A glutamate lies at the edge of a patch of tyrosines and aliphatic side chains on the strands of the target, a lyase from Nitrosopumilaceae. The binder facing this patch is an antibody Fv. Every structure and effect described here comes from computational prediction, not from measurement.

Target sequence: MNGFLFLISLLVLSTGIAYAQPLDQIHSQITSNDDISAVIQLDWNYDELVKKYEIGCVSCIPNTSYFSTETSFNLKNVTAFPNSSYAMLYIIAYDSNDEIIDAKQILVDIKS

Starting design: VH: EVKLQESGPSLVKPSQTLSLTCSVTGDSVTSDLWSWIRQFPGNRLEYMGFVIDGEDAHYNPSLKSRISITRDTSKNQYYLDLNSVTTEDTAVYYCANQQLEYWGQGTTVTVSS VL: DIELTQSPATLSVTPGNSVSISCRASQSIANARGDRLLFWYQQKSHESPRLLIKYVTLRESGIPSRFSGSGSGTDFTLSINSVETEDLAVYFCQQLNGFLATFGGGTKLEIK

Here is the predicted structure of the unmutated complex.
Amino acid sequence: MNGFLFLISLLVLSTGIAYAQPLDQIHSQITSNDDISAVIQLDWNYDELVKKYEIGCVSCIPNTSYFSTETSFNLKNVTAFPNSSYAMLYIIAYDSNDEIIDAKQILVDIKS
Amino acid sequence: EVKLQESGPSLVKPSQTLSLTCSVTGDSVTSDLWSWIRQFPGNRLEYMGFVIDGEDAHYNPSLKSRISITRDTSKNQYYLDLNSVTTEDTAVYYCANQQLEYWGQGTTVTVSS
Amino acid sequence: DIELTQSPATLSVTPGNSVSISCRASQSIANARGDRLLFWYQQKSHESPRLLIKYVTLRESGIPSRFSGSGSGTDFTLSINSVETEDLAVYFCQQLNGFLATFGGGTKLEIK
């Protein structure tokens, strides 16, 4: 068996890839609603830098927040702003030092 | 890059309606919620309200009977109408998105006889 | 009613020194009204406000690391380490209470 010397040229492609933030892509879906409130399923992408998330509702009274280590959350008792069909939620991402590294507000039409 | 630009009169007489326009560039007016804020002499800031999907708007209760905020998607603009103005409505008026991340330059409106 | 009280009203500092600006909410942020929904703005003379800090501690993109936020409940702080002459401005805290943005009265930072 003849030994052939392989010359493998490693081609390094320099791409202009923007670095994604932990919460750049959040998906929301209403899983149930009634005349008063909704249940909203939230999903987002995994990010290895995130230790935990805080999920809450800007439009709700009282405002209650929850912690989770998962990339999805089923948020219950979501209410809209007064005289509106829209609710506003928030998600905050914390790193291993409990420092906030990203945060987003999400507007959801809960009467659709 | 999102840019906001206020336009309208700089002088309005008492009892008239103040009408301002905000032109939005770099984003669609349908892609965010849009608000008006004013700053009185002496620096105090007051959030006036915001417009949602066309016909839904939410107002500071202190202004509720005098204020209207609307939008026009074909012009990529939104508007402030403030009725029955007094000298106490003299302020710098800013447009901004609801989360107050992007602000216009502000336009000074003086209410004077 | 939620009121935001900033102190001091005016602060004079020599460049290179550090300062802290206090923002105190009257009550309801501490009762799960989303105490994380507190923001800081810088306003230089003849300019519109500029967002510095989101969600108590998250610096906006392009904000120098000498600016930091901290706090919880009803007591919040903006810290400026090693103040520079360009930091001459009025600083405002702001919180979301439902759909209303409520602002503090402002703190004027003067440079000696």
């Amino acid at each position: 068996m003849n030994g052939f010397l392989f010359l493998i040229s490693l081609l390094v492609l320099s791409t202009g890839i923007a670095y994604a933030q932990p919460l750049d892509q959040i998906h929301s879906q209403i899983t149930s609603n009634d005349d008063i409130s909704a249940v909203i399923q939230l999903d987002w992408n995994y990010d290895e830098l995130v230790k935990k998330y805080e999920i809450g509702c800007v439009s709700c009274i009282p405002n209650t927040s929850y912690f989770s280590t998962e990339t999805s959350f089923n948020l219950k008792n979501v209410t809209a702003f007064p005289n509106s069909s829209y609710a506003m939620l928030y998600i905050i991402a914390y790193d291993s030092n409990d420092e906030i590294i990203d945060a987003k507000q999400i507007l959801v039409d809960i009467k659709s | 890059e999102v840019k906001l630009q206020e336009s309208g009169p700089s002088l309005v007489k008492p009892s008239q309606t103040l009408s301002l326009t905000c032109s939005v560039t770099g984003d669609s007016v349908t892609s965010d919620l849009w608000s008006w804020i004013r700053q009185f002499p002496g620096n105090r800031l007051e959030y006036m309200g915001f417009v949602i999907d066309g016909e839904d708007a939410h107002y500071n209760p202190s202004l509720k009977s005098r204020i209207s905020i609307t939008r026009d998607t074909s012009k990529n603009q939104y508007y402030l109408d403030l009725n029955s103005v007094t000298t106490e409505d003299t302020a710098v008026y800013y447009c901004a998105n609801q989360q107050l991340e992007y602000w216009g330059q502000g336009t000074t409106v003086t209410v004077s006889s | 009613d939620i009121e935001l009280t900033q102190s001091p009203a005016t602060l004079s500092v020599t460049p290179g020194n550090s300062v802290s600006i206090s923002c105190r909410a009257s009550q309801s942020i501490a009762n799960a009204r989303g105490d994380r929904l507190l923001f800081w703005y810088q306003q230089k003379s003849h300019e519109s406000p500029r967002l510095l800090i989101k969600y108590v501690t998250l610096r906006e993109s392009g904000i120098p690391s000498r600016f930091s936020g901290s706090g919880s409940g009803t007591d919040f702080t903006l810290s400026i380490n090693s103040v520079e002459t360009e930091d001459l401005a009025v600083y405002f805290c702001q919180q979301l209470n439902g759909f209303l943005a409520t602002f503090g009265g402002g703190t004027k930072l003067e440079i000696k």

Binder residues carry H: for the heavy chain or L: for the light chain, and target residues have no prefix. Numbering runs sequentially along each chain rather than following an antibody scheme. Each step edits the baseline, the best design so far.

## Step 1: L:N31G and L:L37F

Both edits lie in CDR-L1, where L:Asn31 has no steady target contact and L:Leu37 rests on Val58. The variant is predicted to bind better and becomes the baseline. The pose shifts, and L:Phe37 reaches Tyr90 as well as Val58, while L:Gly31 makes no contact. A ring plausibly covers this hydrophobic patch better, though the glycine may also contribute.

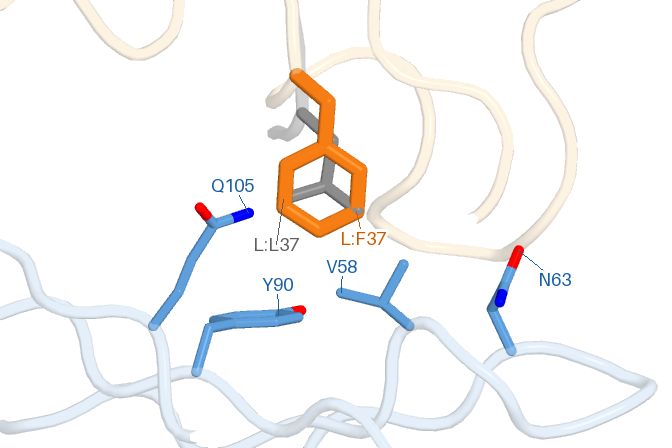
L:L37F is shown with Val58, Asn63, Tyr90 and Gln105, with the old side chain gray, the new one orange and target residues blue. Only one of the repeated predictions is pictured each time, with dashes for its possible hydrogen bonds; the text counts only contacts that most of the models share.

## Step 2: H:Q99D and L:F37L

H:Gln99 in CDR-H3 grazes Gln105, and L:Phe37 covers Val58 and Tyr90. Predicted affinity decreases, so the baseline stands. In a shifted pose, H:Asp99 still only brushes Gln105, and the restored leucine has no steady contact. This supports a role for the ring, although the aspartate may share the blame.

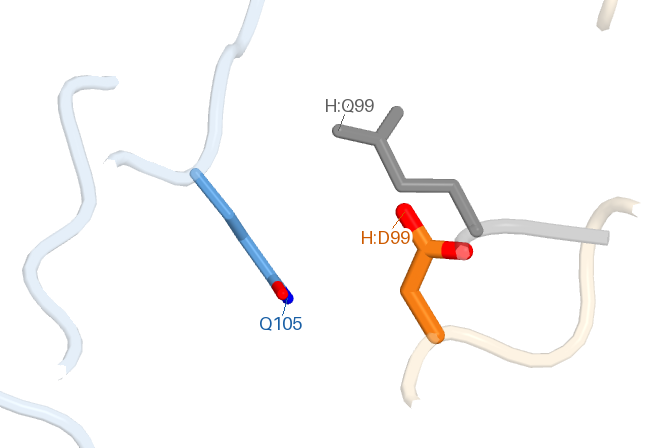
H:Q99D is shown with Gln105.

## Step 3: H:Q99E and L:R36Q

H:Gln99 lightly touches Gln105, as L:Arg36 in CDR-L1 does Glu54 and Tyr94. The variant is a far poorer predicted binder and is dropped. It has no reliable pose from which to read contacts. Removing a positive charge near Glu54 is one possible cause, and adding a negative charge in CDR-H3 is another.

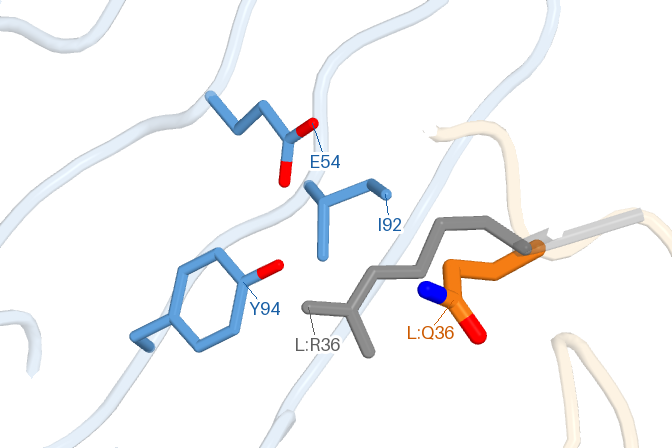
L:R36Q is shown with Glu54, Ile92 and Tyr94.

## Step 4: H:I52F and L:F99W

H:Ile52 in CDR-H2 sits against Tyr86, and L:Phe99 in CDR-L3 against Phe81. Enlarging both is expected to hurt, and neither edit is kept. Again the pose is too uncertain to interpret, so crowding is only a guess.

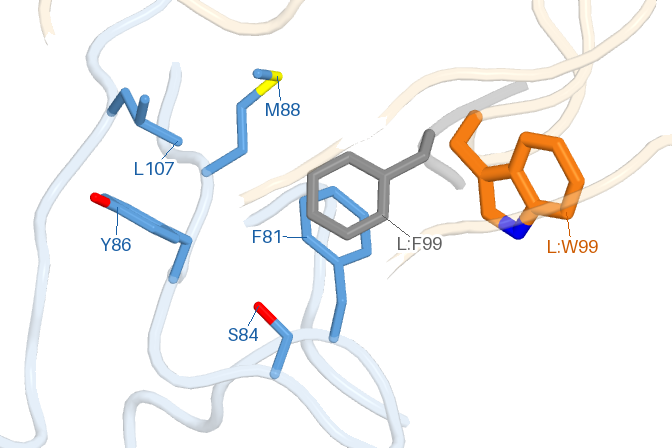
L:F99W is shown with Phe81, Ser84, Tyr86, Met88 and Leu107.

## Step 5: H:H58Q, L:A32S and L:L96Q

In the baseline, H:His58 (CDR-H2) and L:Leu96 (CDR-L3) lack steady contacts, while L:Ala32 (CDR-L1) skims Asn63 and Ser65. The variant scores far above the baseline and replaces it. L:Ser32 lies against Asn63 and hydrogen-bonds to both its side chain and its backbone, and neighboring L:Arg33 now meets Val58. H:Gln58 just reaches Pro82, and L:Gln96 has no steady partner. A small hydroxyl seems well suited to the polar loop, but its share of the gain is not isolated.

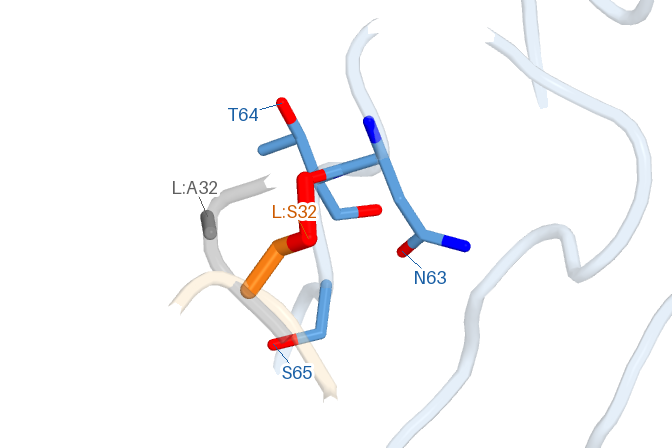
L:A32S is shown with Asn63, Thr64 and Ser65.

## Step 6: L:R33P

L:Arg33 in CDR-L1 lies across Val58, Asn63 and Tyr90. With proline, predicted affinity is essentially unchanged, and the arginine stays. L:Pro33 retains only Tyr90, and H:Ile52 leaves Phe81. However, L:Ser32 gains a backbone hydrogen bond to Asn63 and both bonds to and presses against Tyr90, which may offset the losses.

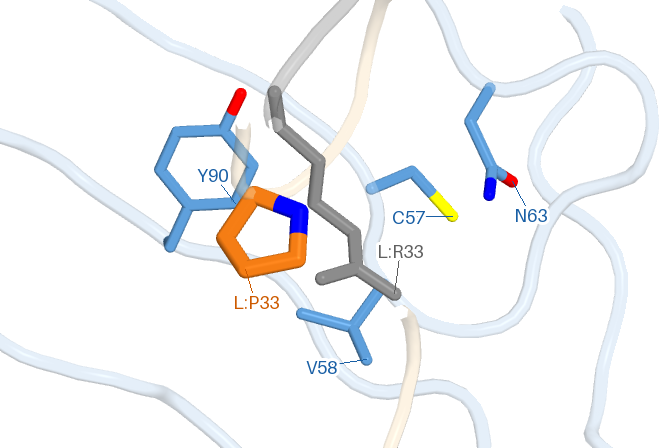
L:R33P is shown with Cys57, Val58, Asn63 and Tyr90.

## Step 7: L:A101L

L:Ala101 in CDR-L3 makes no steady contact with the target. The edit is expected to help and enters the baseline. The leucine makes no contact either, but H:Gln99 and L:Gln96 now hydrogen-bond to Gln105, while H:Ile52 loses Phe81 and L:Arg33 loses Tyr90. The effect is probably indirect, perhaps through internal packing that positions the glutamines.

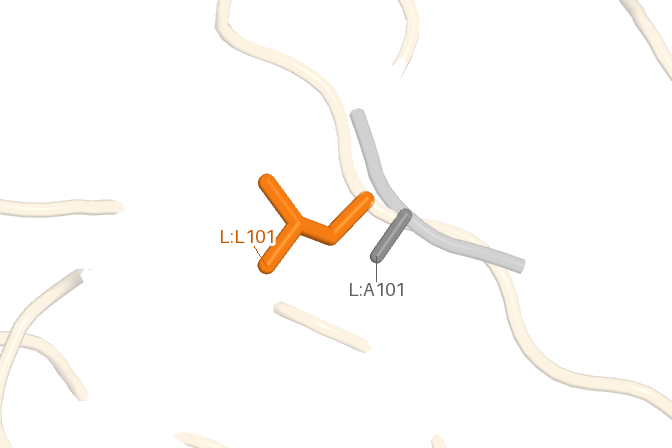
L:A101L is shown with no target residue close enough to be drawn.

## Step 8: H:D53E and L:R36T

H:Asp53 in CDR-H2 hydrogen-bonds to Tyr86. L:Arg36 now forms a salt bridge with Glu54, bonds to Tyr94 and lies along Ile92 and Ile100. The variant is predicted to bind far worse and is discarded. The pose shifts, with H:Glu53 keeping its bond but L:Thr36 losing all steady contact. The arginine is the likelier loss, since threonine has neither its charge nor its reach.

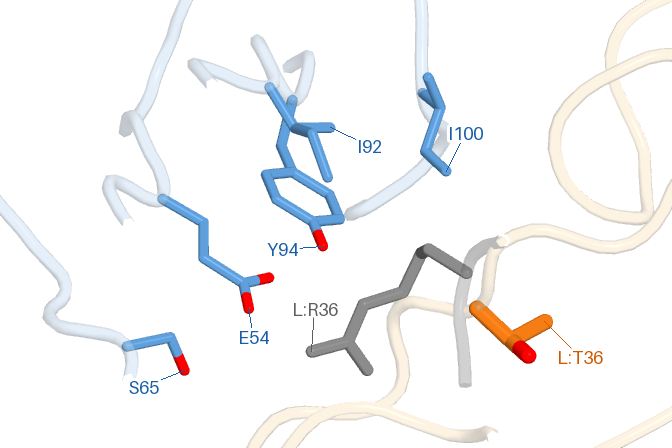
L:R36T is shown with Glu54, Ser65, Ile92, Tyr94 and Ile100.

## Step 9: H:D56S and L:S32T

H:Asp56 in CDR-H2 hydrogen-bonds to Ser84 and nestles against it and Tyr86. L:Ser32 by now only grazes Asn63. Predicted affinity decreases sharply, and the baseline holds. H:Ser56 bonds to the Asn83 backbone instead, and L:Thr32 has no steady contact. The heavy chain gains packing on Met88, Phe81 and Pro82, but the H:Asp53 bond to Tyr86, the L:Arg36 bond to Tyr94 and the L:Phe37 contact with Gln105 disappear. Extra packing apparently cannot make up for the disturbed polar network.

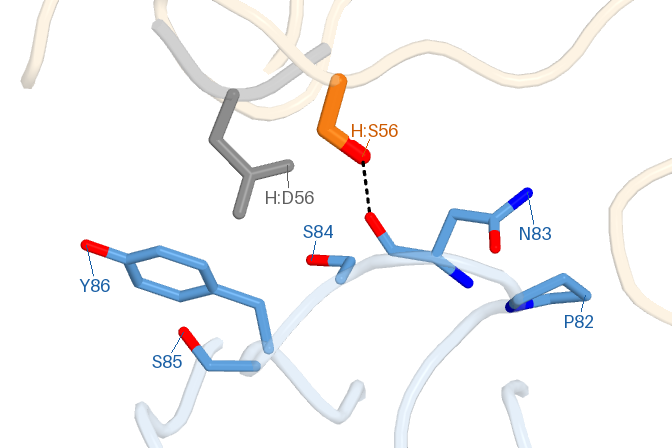
H:D56S is shown with Pro82, Asn83, Ser84, Ser85 and Tyr86.

## Step 10: H:I52F and L:L58I

H:Ile52 touches Tyr86, and L:Leu58 in CDR-L2 rests on Ile101 and Asp102. This pair scores far below the baseline and is set aside. Both new residues touch more: H:Phe52 adds Phe81 and Leu107, and L:Ile58 adds Ile100. L:Arg33 regains Tyr90, but L:Arg36 loses its Tyr94 bond and L:Phe99 leaves Pro82. The contacts do not readily explain so large a drop.

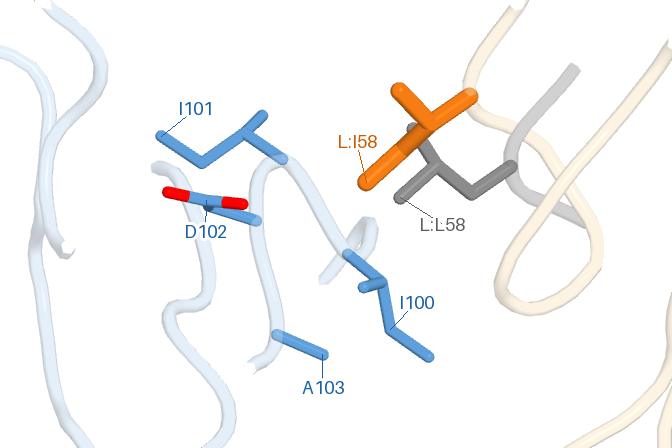
L:L58I is shown with Ile100, Ile101, Asp102 and Ala103.

## Step 11: L:S32Y and L:F37Y

L:Ser32 brushes Asn63, while L:Phe37 spans Val58, Tyr90 and Gln105. The double tyrosine variant is a much poorer predicted binder and is not retained. L:Tyr32 leans on Asn63, but L:Tyr37 keeps only a faint contact with Gln105, and L:Phe99 loses Pro82. The added hydroxyl may fit the hydrophobic patch badly, or the bulk at L:32 may displace the loop.

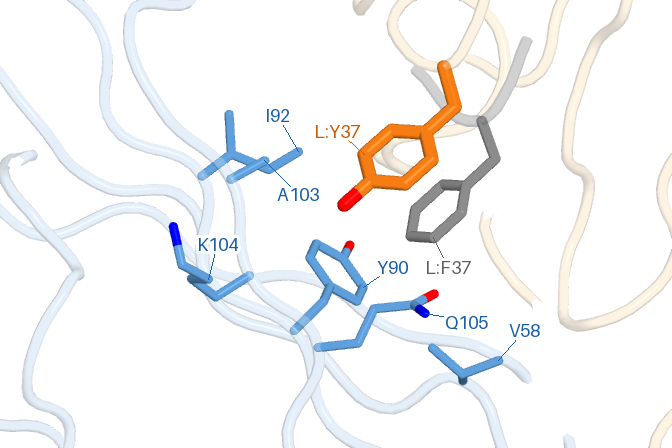
L:F37Y is shown with Val58, Tyr90, Ile92, Ala103, Lys104 and Gln105.

## Step 12: H:I52W and L:Y55M

H:Ile52 contacts Tyr86, and L:Tyr55 in CDR-L2 covers Ala103 and hydrogen-bonds to Gln105. The edits are expected to hurt badly, leaving the baseline in place. L:Met55 touches Ile92 and Ala103 but loses the bond. H:Trp52 stays on Tyr86, yet H:Asp53 loses its bond there and H:Asp56 leaves Ser84. The large ring may dislodge these neighbors, and a new salt bridge from L:Arg33 to Glu54 does not compensate.

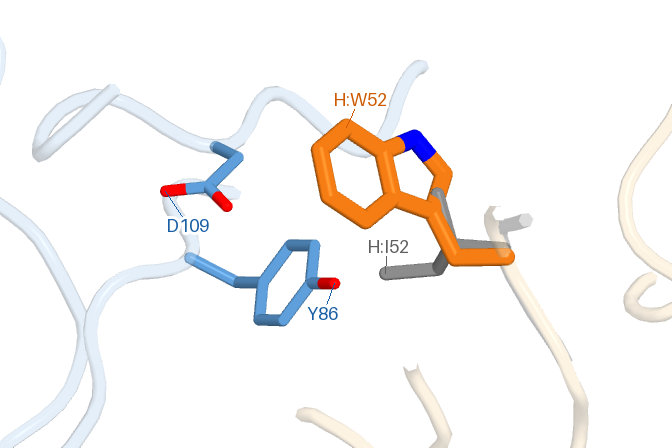
H:I52W is shown with Tyr86 and Asp109, with the old binder laid onto the new pose.

## Step 13: H:L33F, H:D56H and L:L58A

H:Leu33 in CDR-H1 sits on Leu107, H:Asp56 engages Ser84 and Tyr86, and L:Leu58 meets Ile101 and Asp102. Predicted affinity decreases greatly, and all three edits are dropped. H:Phe33 adds Tyr86, but H:His56 moves to Asn83, bonding to its backbone, and L:Ala58 scarcely reaches Ile100. L:Tyr55 also loses its Gln105 bond, and L:Phe99 loses Pro82. As in step 9, Asn83 seems a poor substitute for Ser84, though the lost leucine packing may matter too.

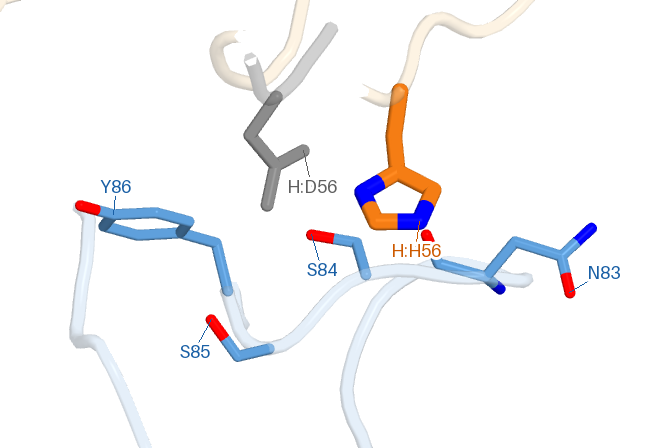
H:D56H is shown with Asn83, Ser84, Ser85 and Tyr86.

## Step 14: H:L33R, L:S32W and L:G98I

H:Leu33 contacts Leu107, L:Ser32 grazes Asn63, and L:Gly98 in CDR-L3 skims Val58 and Phe81. The variant is predicted to bind much worse, so the baseline remains. H:Arg33 stays on Leu107, L:Trp32 spreads over Asn63, Thr64, Ser65 and Tyr90, and L:Ile98 has no steady contact. L:Tyr55 and L:Gln96 lose their bonds to Gln105, and L:Phe99 leaves Pro82. The added bulk may pull the light chain out of register.

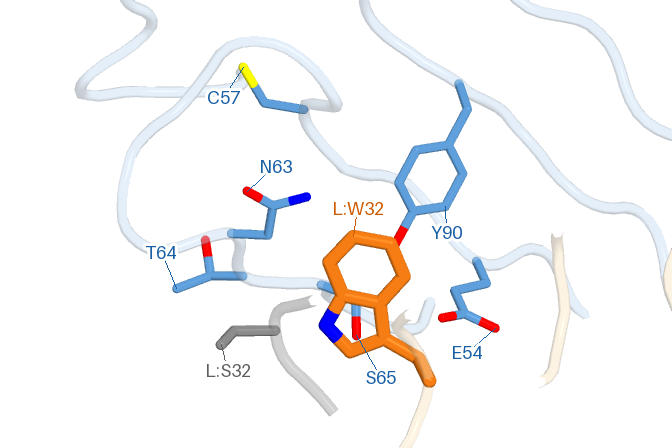
L:S32W is shown with Glu54, Cys57, Asn63, Thr64, Ser65 and Tyr90, with the old binder laid onto the new pose.

## Step 15: L:N97D and L:F99A

In CDR-L3, L:Asn97 has no steady contact, and L:Phe99 rests on Phe81 and Pro82. The variant is a better predicted binder and becomes the baseline. L:Asp97 makes no contact, L:Ala99 keeps only Phe81, and L:Arg36 loses its Tyr94 bond. These contacts do not account for the gain, but they suggest that the ring at L:99 is dispensable.

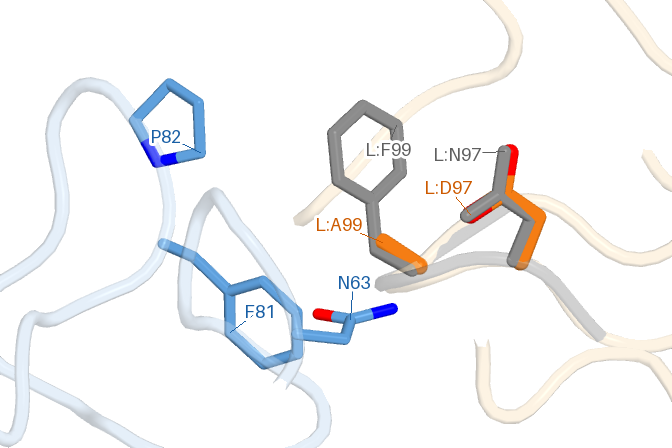
L:F99A and L:N97D are shown with Asn63, Phe81 and Pro82.

## What the target wants

The best design comes from step 15. It is predicted to bind far better than the start, with a confidently modelled interface, and carries H:H58Q, L:N31G, L:A32S, L:L37F, L:L96Q, L:N97D, L:F99A and L:A101L.

Final design: VH: EVKLQESGPSLVKPSQTLSLTCSVTGDSVTSDLWSWIRQFPGNRLEYMGFVIDGEDAQYNPSLKSRISITRDTSKNQYYLDLNSVTTEDTAVYYCANQQLEYWGQGTTVTVSS VL: DIELTQSPATLSVTPGNSVSISCRASQSIAGSRGDRFLFWYQQKSHESPRLLIKYVTLRESGIPSRFSGSGSGTDFTLSINSVETEDLAVYFCQQQDGALLTFGGGTKLEIK

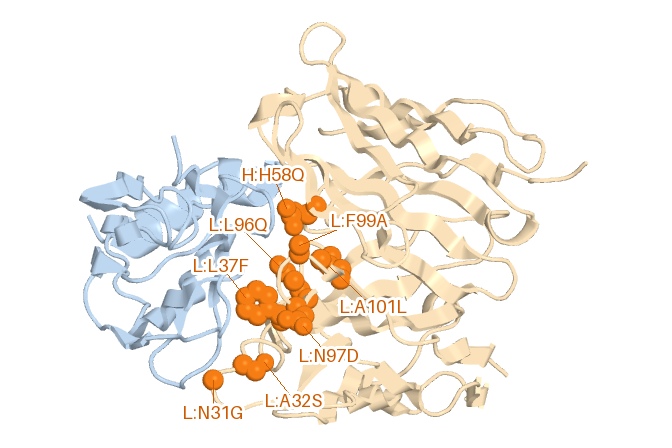
The final complex is shown with the target pale blue, the binder pale orange and the side chains that differ from the start as orange spheres.

The predictions favor polar anchors set among closely fitting hydrophobic residues. L:Arg36 supplies a long, positive side chain for Glu54, and H:Asp53 and H:Asp56 supply hydrogen-bond acceptors for Tyr86 and Ser84. Gln105 takes neutral partners in H:Gln99, L:Gln96 and L:Tyr55. Between them, L:Phe37 covers Val58 and Tyr90, while aliphatic H:Leu33, H:Ile52 and L:Leu58 fit against Leu107, Tyr86 and the stretch around Ile101. Small residues suffice at L:32 and L:99, and leucine at L:101 appears to help indirectly.

The predictions disfavor aromatic rings at H:52, anything larger than serine at L:32, acids at H:99, and replacement of L:Arg36, L:Phe37 or H:Asp56. These cautions come from combined edits, so each is provisional. Together they suggest that extra contact is worth little when it disturbs the polar anchors.